The target is the F-box/kelch-repeat protein SKIP4 from Arabidopsis thaliana.

Target sequence: MACIVEDPQRAGQSNETQIALISGVPDDISKSCLARVPREYHMAMKCVSRRWRDFVCSDEMCDYRNEFNLAESWIYALCRDISGGVFLHMLNPFSSRRSWKRINDYPYIPMREGMGFAVLGKRLFVLGGCGWLEDATDEIYCYDAAMNTWFDVVPPLSTKRCYFACETLDGKIIAIGGLGLNPNAKRTWDIYDPLTRTCKSCSDVNIVPEMEDSFVMDGRIYIRGGVGGSSTAVYSASSGIWERMDDDMASGWRGPAVVVAGDLYVLDQTFGAKLTMWCKDTRMWIHIGKLSQLVMKQPCRLVSIGNSIFVIGKDCSTVVIDVENVRKNKMNGVMVCSSIPKTWDDDIDVISCKSVAI

Starting nanobody binder, numbered sequentially along the chain: QVQLQESGGGLVQPGGSLRLSCAASGFTFSNHEMSWVRQAPGEGREWVSAISGSGGSTYYADSVKGRFTIARDNVKNTLYLLMDSLKSDDTAVYYCARSTYKWGNMTLLDIWGQGTQVTVSS

Here is the predicted structure of the unmutated complex.
């Protein structure tokens, strides 16, 4: 658990705990009320008092909201502009006017390629990568979505990596493969825990050397890599063993993937953006529907919130697909779509997308 | 006004030593963990060392462990970094900074000094 240092201006002078969160209301009741306020108002709540700011930013509030199913998922896109600058965009999908907003760039993330992007709780991690003609780095940048700020000191990876798979599993970040021209490192992985700075480095012949895509489902990390995505592997967290992927599952994984309520969806981009779903019982891919190339510029990234799939393309142009009826009615379901406008900035590539629930 | 002012940088030969100082004012110095952070030209920030408010706990990056010593004088409100066995890789601007929040081994730093240049050249 994180170690919290109190505001220094108050800690040495007076007992600040004598100031109630809400005058005339016990603090435990006040916290229950504040934790129920929709996330879109949390920035305003930080301006009420120091105690409100501390609570809104706290792990306690985040934990309360998760326990009582109040957490709201917002989408964060790791982006690159035409000059090579790297930054984040954020989308509140519950806002009446849904639009992408750029997050403050300070401190600036160096211009890099092949970076990992992962989420632990309310925190986003940008890991590794390499500059043009430069070796891979072990540097990590961490953004706290509740505080809306970047950490100034973040322990690095134990292994310098770029073009690697990066996923969160069991409260840890797992960095798999990569390392450019080092063939022996291509088959290694590290488990990174920012709380303990524990890092284990292991190897397995089933790890593919060039990473193209990955997803997490049912406690397993699925990886696709190699030339044209021809190699696949599965890491099982419970056993610690790497396995071969089901050949039928692998054959339909021809585009970005997302998991909705335990079901795997893939946007097959081979023939004009066809959404498919893996049916575990029959071991077959089910065709759901097509997206017009006029609506969505490729390449795309996928992220899910509830029964909605967000298809995010160039300039953060976004199509939202509601798959609730598909999940309930299978072959007879109707795919419902809506759109979110692109950003004002042109020529922005979306590197990766994740959701953060607070 | 809260201020941090570094001094003691300069040019030194490899294998040499330097002592950096950071004068703190405008806050209760002994209540805060303090850090040294460095930045080489064209590179990102690198955390170097930290010391607890009381001075009872010290922390070092692997790259400097055994060569650098962090210390503080809570009477004089001064933070120190003693650098021994300096290498060319130690060339950077060194910043003194105050910690406001820590989560595991990750730290937020709210007040920074202007920095002092350390150059290690053959």
């Amino acid at each position: 658990m994180a170690c919290i240092v109190e505001d220094p201006q108050r800690a040495g002078q007076s007992n600040e705990t004598q100031i109630a969160l809400i005058s005339g209301v016990p603090d435990d009741i006040s916290k229950s009320c504040l934790a129920r306020v929709p996330r879109e108002y949390h920035m305003a709540m930080k301006c009420v008092s120091r105690r409100w700011r501390d609570f809104v930013c706290s792990d306690e509030m985040c934990d309360y909201r998760n326990e009582f199913n109040l957490a709201e998922s917002w989408i964060y896109a790791l982006c690159r502009d035409i000059s090579g600058g790297v930054f984040l965009h954020m989308l509140n999908p519950f806002s009446s006017r849904r639009s992408w907003k750029r997050i403050n760039d300070y401190p600036y993330i160096p211009m890099r390629e092949g970076m990992g992007f992962a989420v632990l709780g309310k925190r986003l991690f940008v890991l590794g990568g390499c500059g043009w003609l430069e070796d891979a780095t072990d540097e990590i940048y961490c953004y706290d979505a509740a505080m809306n700020t970047w950490f100034d000191v973040v322990p690095p990876l134990s292994t310098k990596r770029c073009y690697f798979a990066c996923e969160t599993l069991d409260g840890k970040i797992i960095a798999i493969g990569g390392l450019g021209l080092n063939p022996n490192a291509k088959r290694t992985w590290d488990i990174y825990d920012p709380l303990t700075r524990t890092c284990k480095s292991c190897s397995d012949v089933n790890i593919v050397p060039e990473m193209e895509d990955s997803f997490v489902m049912d406690g397993r990390i699925y990886i696709r890599g190699g030339v044209g995505g021809s190699s696949t592997a599965v890491y099982s967290a419970s056993s610690g063993i790497w396995e071969r992927m089901d050949d039928d599952m692998a054959s339909g994984w021809r585009g970005p993937a997302v998991v909705v309520a335990g079901d795997l969806y893939v946007l097959d981009q081979t023939f004009g953006a066809k959404l498919t779903m893996w049916c575990k019982d029959t071991r077959m891919w089910i065709h759901i529907g097509k997206l017009s190339q006029l609506v969505m510029k490729q390449p795309c990234r996928l992220v899910s919130i509830g029964n909605s799939i967000f298809v995010i393309g160039k300039d953060c142009s976004t199509v939202v697909i509601d798959v609730e009826n598909v999940r309930k009615n299978k072959m007879n379901g109707v795919m419902v779509c809506s759109s979110i406008p692109k950003t004002w900035d042109d020529d922005i590539d979306v590197i990766s997308c994740k959701s953060v629930a607070i | 006004q809260v201020q941090l002012q570094e001094s003691g940088g300069g040019l030194v030969q490899p294998g040499g030593s330097l002592r950096l100082s950071c004068a703190a004012s405008g806050f209760t110095f002994s209540n805060h963990e303090m850090s040294w952070v460095r930045q080489a030209p064209g590179e990102g920030r690198e955390w170097v060392s930290a010391i607890s408010g009381s001075g009872g706990s010290t922390y070092y990056a692997d790259s400097v462990k055994g060569r650098f010593t962090i210390a503080r004088d809570n009477v004089k409100n001064t933070l120190y970094l003693l650098m021994d066995s300096l290498k060319s890789d130690d060339t950077a601007v060194y910043y003194c900074a105050r910690s406001t929040y820590k989560w595991g081994n990750m730290t937020l730093l709210d007040i920074w000094g202007q920095g002092t240049q350390v150059t290690v050249s053959s």

All structures and outcomes described here are computed predictions, plausible but untested by measurement.

Could you help me understand the effect of M106V on how well the binder recognises the target?

Prediction: Recognition suffers. In the binder's CDR3 loop, M106 rests against a hydrophobic cluster of target residues: F125, C142, F151, V154 and P194. With valine, no reliable binding arrangement emerges, perhaps because its short, branched side chain cannot reach as far. The starting design remains the template, the running best on which each trial builds.

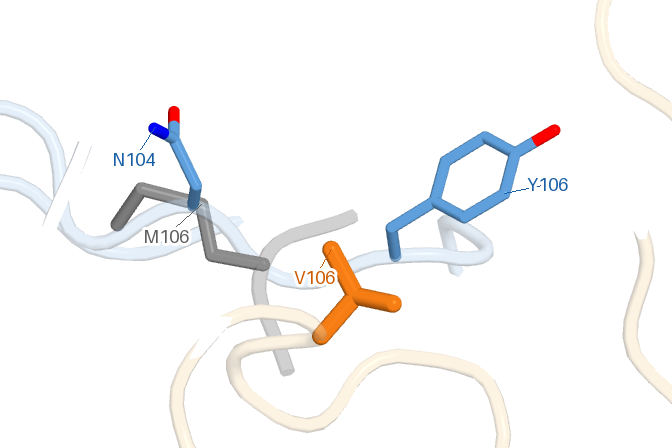
M106V near target N104 and Y106, with the old binder overlaid on the new pose, the old side chain gray, the new one orange and target residues blue. Throughout, dashed lines are the polar contacts of just the one model drawn; the text goes by what most predictions agree on, which may be fewer bonds.

Is binding gained or reduced with L108M and L109F together?

Prediction: Gained. Binder residue 108 keeps target T149 and F151 and now also reaches D144, M147 and W150. Binder residue 109 retains its backbone hydrogen bond to target D152 and adds packing against V153. Flexible methionine and broad phenylalanine may cover this surface more fully, though neither can be credited alone. Both enter the template.

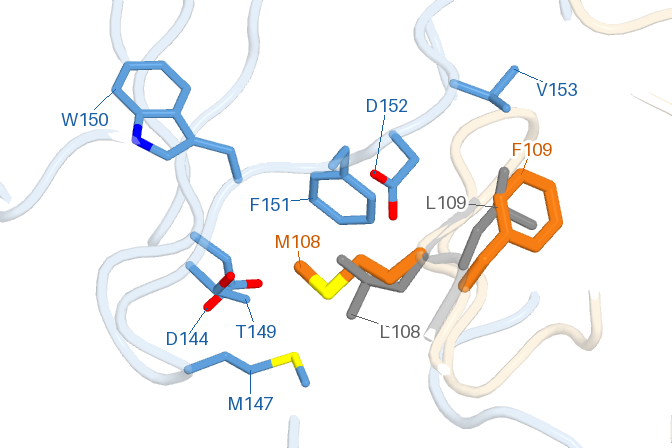
L108M and L109F with target D144, M147 and T149 through V153.

Does the T107S variant enhance binding to the target?

Prediction: No, it greatly reduces binding. Binder T107 forms backbone-to-backbone hydrogen bonds with target D152 and V153 and leans on V153. The serine variant cannot be placed with confidence. Losing a methyl group may remove useful packing and make this stretch less inclined to stay extended.

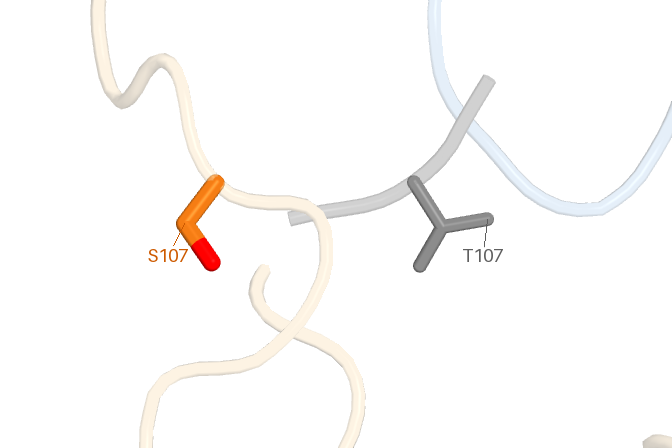
T107S, with the old binder overlaid on the new pose.

How does K102F affect recognition of the target?

Prediction: Recognition suffers badly. Binder K102, in CDR3, has no consistent target contact, yet phenylalanine here leaves the complex without a dependable pose. The contacts do not explain the loss.

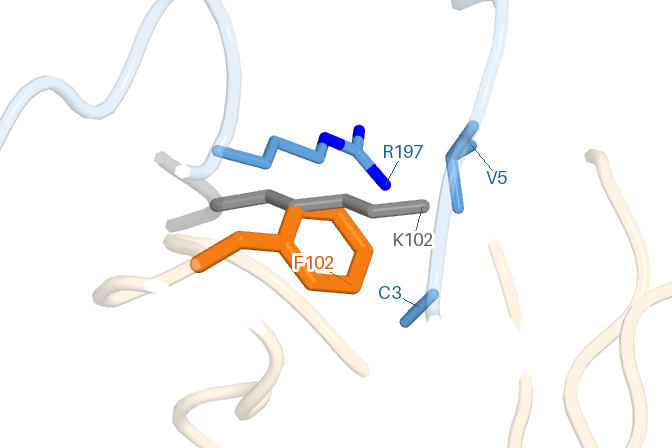
K102F near target C3, V5 and R197, with the old binder overlaid on the new pose.

Is binding gained or reduced with G104N?

Prediction: Reduced, by a wide margin. Binder G104 only grazes target P194 and L195, and with asparagine the binder's placement becomes uncertain. Glycine may permit a tight CDR3 turn or a close approach that a side chain hinders.

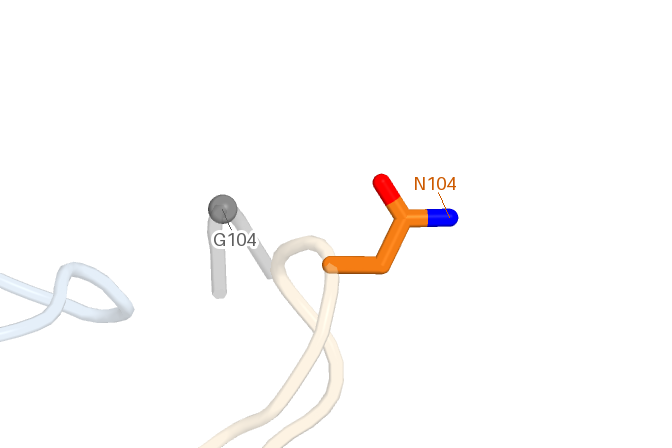
G104N, with the old binder overlaid on the new pose.

Does the T107Y variant enhance binding?

Prediction: Yes, it enhances binding greatly. Binder Y107 preserves the backbone hydrogen bonds to target D152 and V153, along with the packing against V153. The binder shifts, and its framework residue W47 loses contact with target V153. The ring may favor a better seating, but the contacts alone do not account for so large a gain. Y107 joins the template.

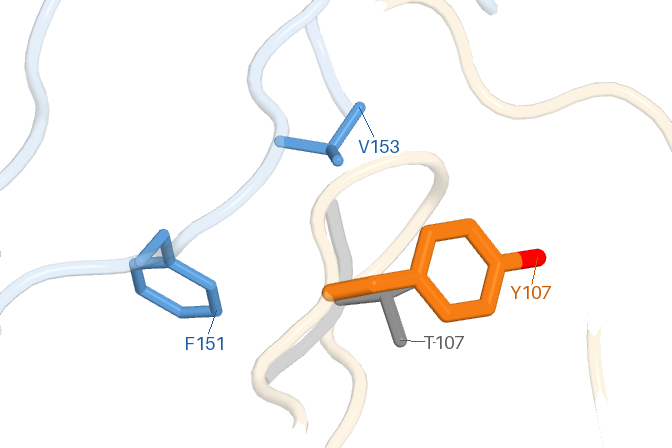
T107Y with target F151 and V153.

What does Y101V do to recognition?

Prediction: Recognition suffers severely. Binder Y101, in CDR3, hydrogen-bonds to target R123 and lies against M147 and F151. Valine has neither hydroxyl nor ring and, in a shifted pose, touches target R10 instead. Binder N105 also loses a hydrogen bond to target P194 and its contact with R197. New contacts from binder N31 and H32 to target G12, S14 and E16 apparently cannot compensate.

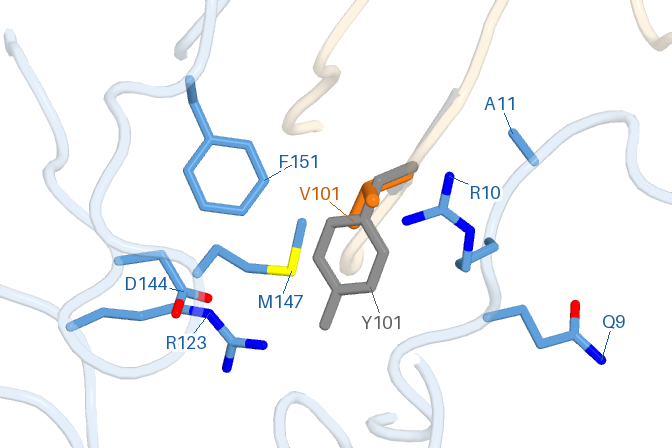
Y101V with target residues including R10, R123, M147 and F151.

Is binding gained or reduced with N105W?

Prediction: Neither; it is about unchanged. Binder N105, in CDR3, touches target P155 and R197, and its side chain hydrogen-bonds to the backbone of P194 and L195. Tryptophan keeps only the R197 contact and a separate backbone-to-backbone bond with P194. The pose moves, bringing binder H32 and E33 against target I4, and binder S52 against target E6. Gains and losses may cancel, and the template keeps N105.

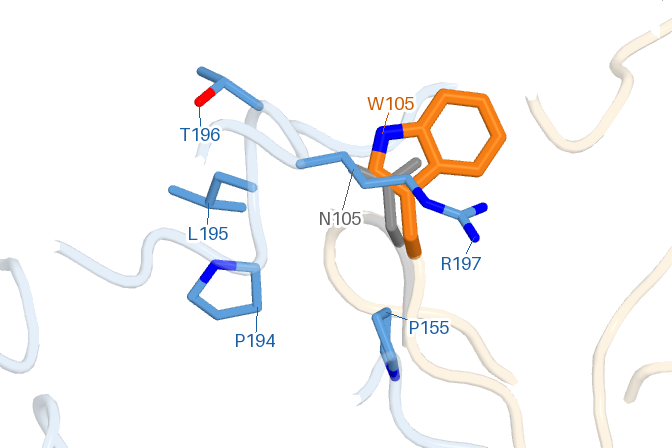
N105W with target P155 and P194 through R197.

Does the F109R variant enhance binding?

Prediction: No, it sharply reduces binding. In the template, binder F109 holds target D152 through a backbone hydrogen bond. Arginine might seem a natural partner for that aspartate, but no convincing complex forms. Since leucine and phenylalanine are both accommodated, a hydrophobic side chain may help support CDR3 here.

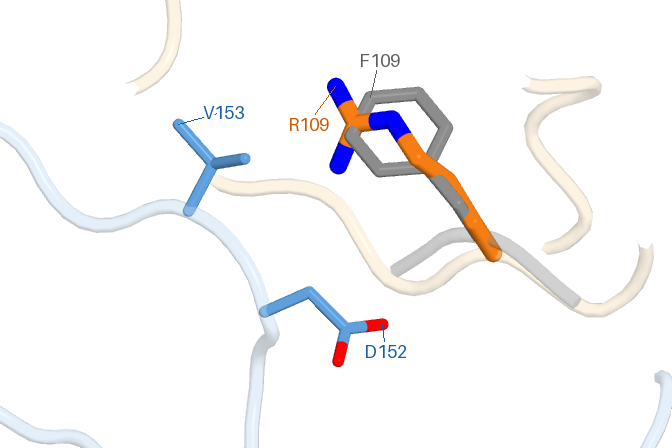
F109R with target D152 and V153.

I wonder how N105Q affects recognition of the target?

Prediction: Recognition looks essentially the same. The longer amide keeps the backbone pairing with target P194 and the hydrogen bond to L195. It nestles against both and P155, but gives up R197 and the side-chain bond to P194. As the pose adjusts, binder N31 gains hydrogen bonds to target D7, while binder W103 leaves target L195. The exchange appears even, and the template stands.

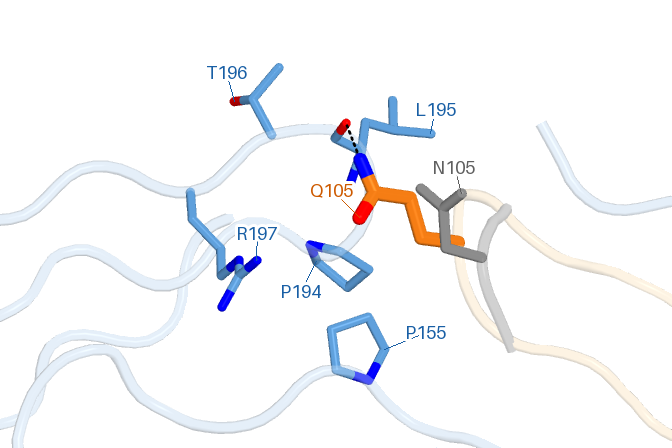
N105Q with target P155 and P194 through R197.

Is binding gained or reduced with N105Y?

Prediction: Gained, slightly. Tyrosine forfeits asparagine's side-chain hydrogen bonds but keeps the backbone bond to target P194 and spreads across P155, L195, T196 and R197. A single ring may fit these target loops more neatly than bulkier tryptophan. Y105 is carried into the template.

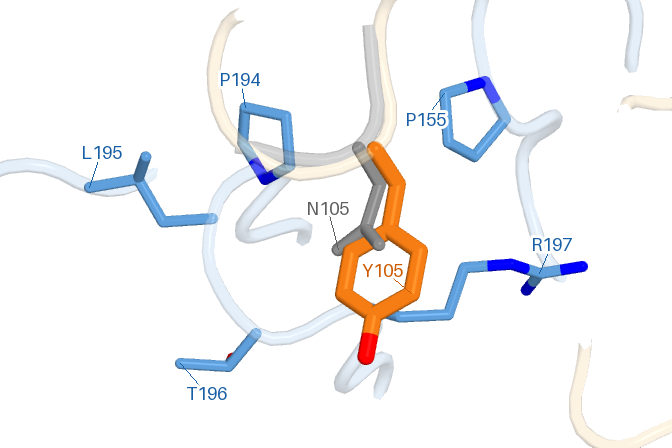
N105Y with target P155 and P194 through R197.

Does combining W103Y and M108K enhance binding?

Prediction: No, it probably reduces binding. The smaller ring at binder position 103 keeps target R123, F151 and L195 but loses L120 and P194. Binder K108 loses target M147 while gaining a salt bridge to D152 and hydrogen bonds to T149 and the W150 backbone. Binder W47 also regains target V153. The new polar bonds may not repay the lost hydrophobic packing, though this trial cannot separate the replacements. Neither is kept.

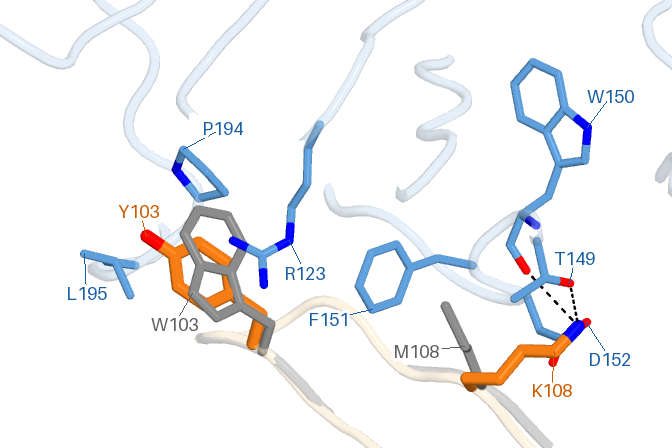
W103Y and M108K with target residues including R123, T149, F151, D152 and L195.

How do Y105L and M106L together affect recognition?

Prediction: It looks much the same. Binder L105 keeps tyrosine's contacts except target L195, while binder L106 meets the same hydrophobic cluster as methionine, plus target P155. Elsewhere, binder W103 touches target F125, binder G104 pairs with the backbone of target M1, and binder E43 approaches the like-charged target D138. Leucine seems tolerable at both positions, although opposing effects could be hidden. The template is unchanged.

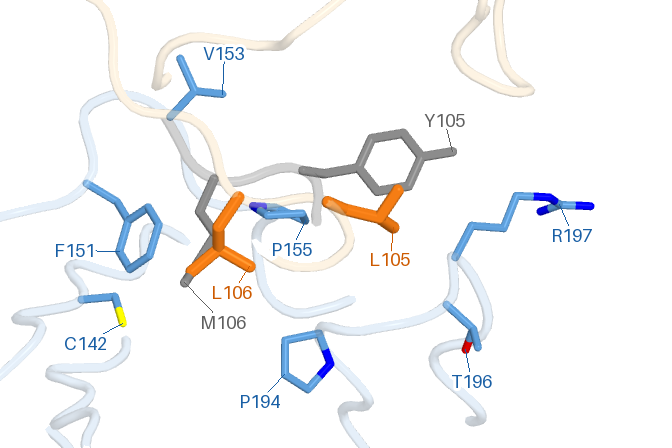
Y105L and M106L with target residues including C142, F151, P155, P194 and R197.

Is binding gained or reduced with M106D and Y107W?

Prediction: Reduced, drastically. Binder M106 supplies hydrophobic packing and Y107 pairs with the backbone of target D152 and V153, whereas the variant has no trustworthy pose. Burying a charged aspartate among nonpolar residues is a plausible cause, but tryptophan may also contribute. Neither replacement is kept.

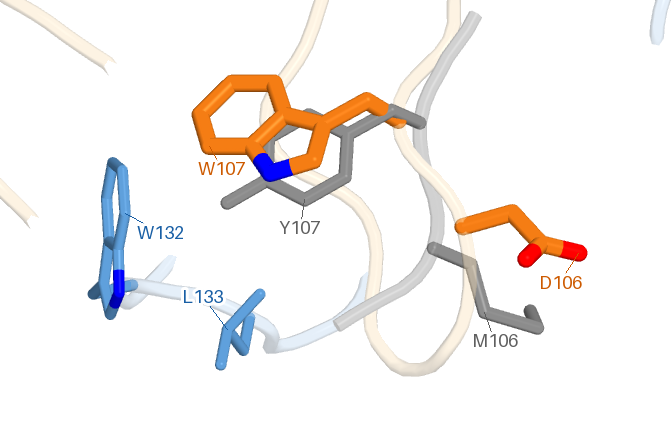
M106D and Y107W near target W132 and L133, with the old binder overlaid on the new pose.

The best design overall carries N105Y, T107Y, L108M and L109F, and is predicted to bind far better than the starting design.

Final sequence: QVQLQESGGGLVQPGGSLRLSCAASGFTFSNHEMSWVRQAPGEGREWVSAISGSGGSTYYADSVKGRFTIARDNVKNTLYLLMDSLKSDDTAVYYCARSTYKWGYMYMFDIWGQGTQVTVSS

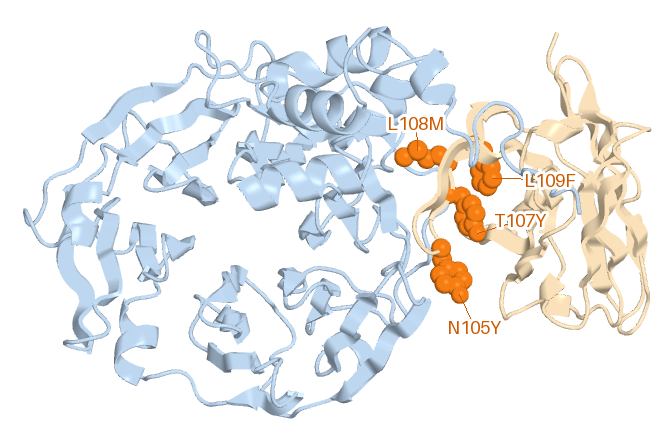
The final complex, with the target pale blue, the binder pale orange and the side chains of N105Y, T107Y, L108M and L109F as orange spheres.

What does SKIP4 want from a binder?

The predictions favor a CDR3 that hydrogen-bonds through its backbone, from position 105 to target P194 and from 107 and 109 to the target's D152 region, while surrounding target F151 with nonpolar side chains. Binder framework residue R45 adds a salt bridge to target D152.

On the binder, they favor tyrosine at 101 for its ring and hydrogen bond, probably tryptophan at 103, and a hydrophobic side chain with enough reach at 106, methionine or perhaps leucine. Tyrosine is strongly preferred over threonine at 107 and mildly preferred at the tolerant position 105. Methionine at 108 and phenylalanine at 109 are favored as a pair.

They argue against valine at binder positions 101 or 106, serine at 107, arginine at 109 and probably aspartate at 106. Binder K102 and G104 are best retained, since replacements can be costly even where the original residue has little contact with the target.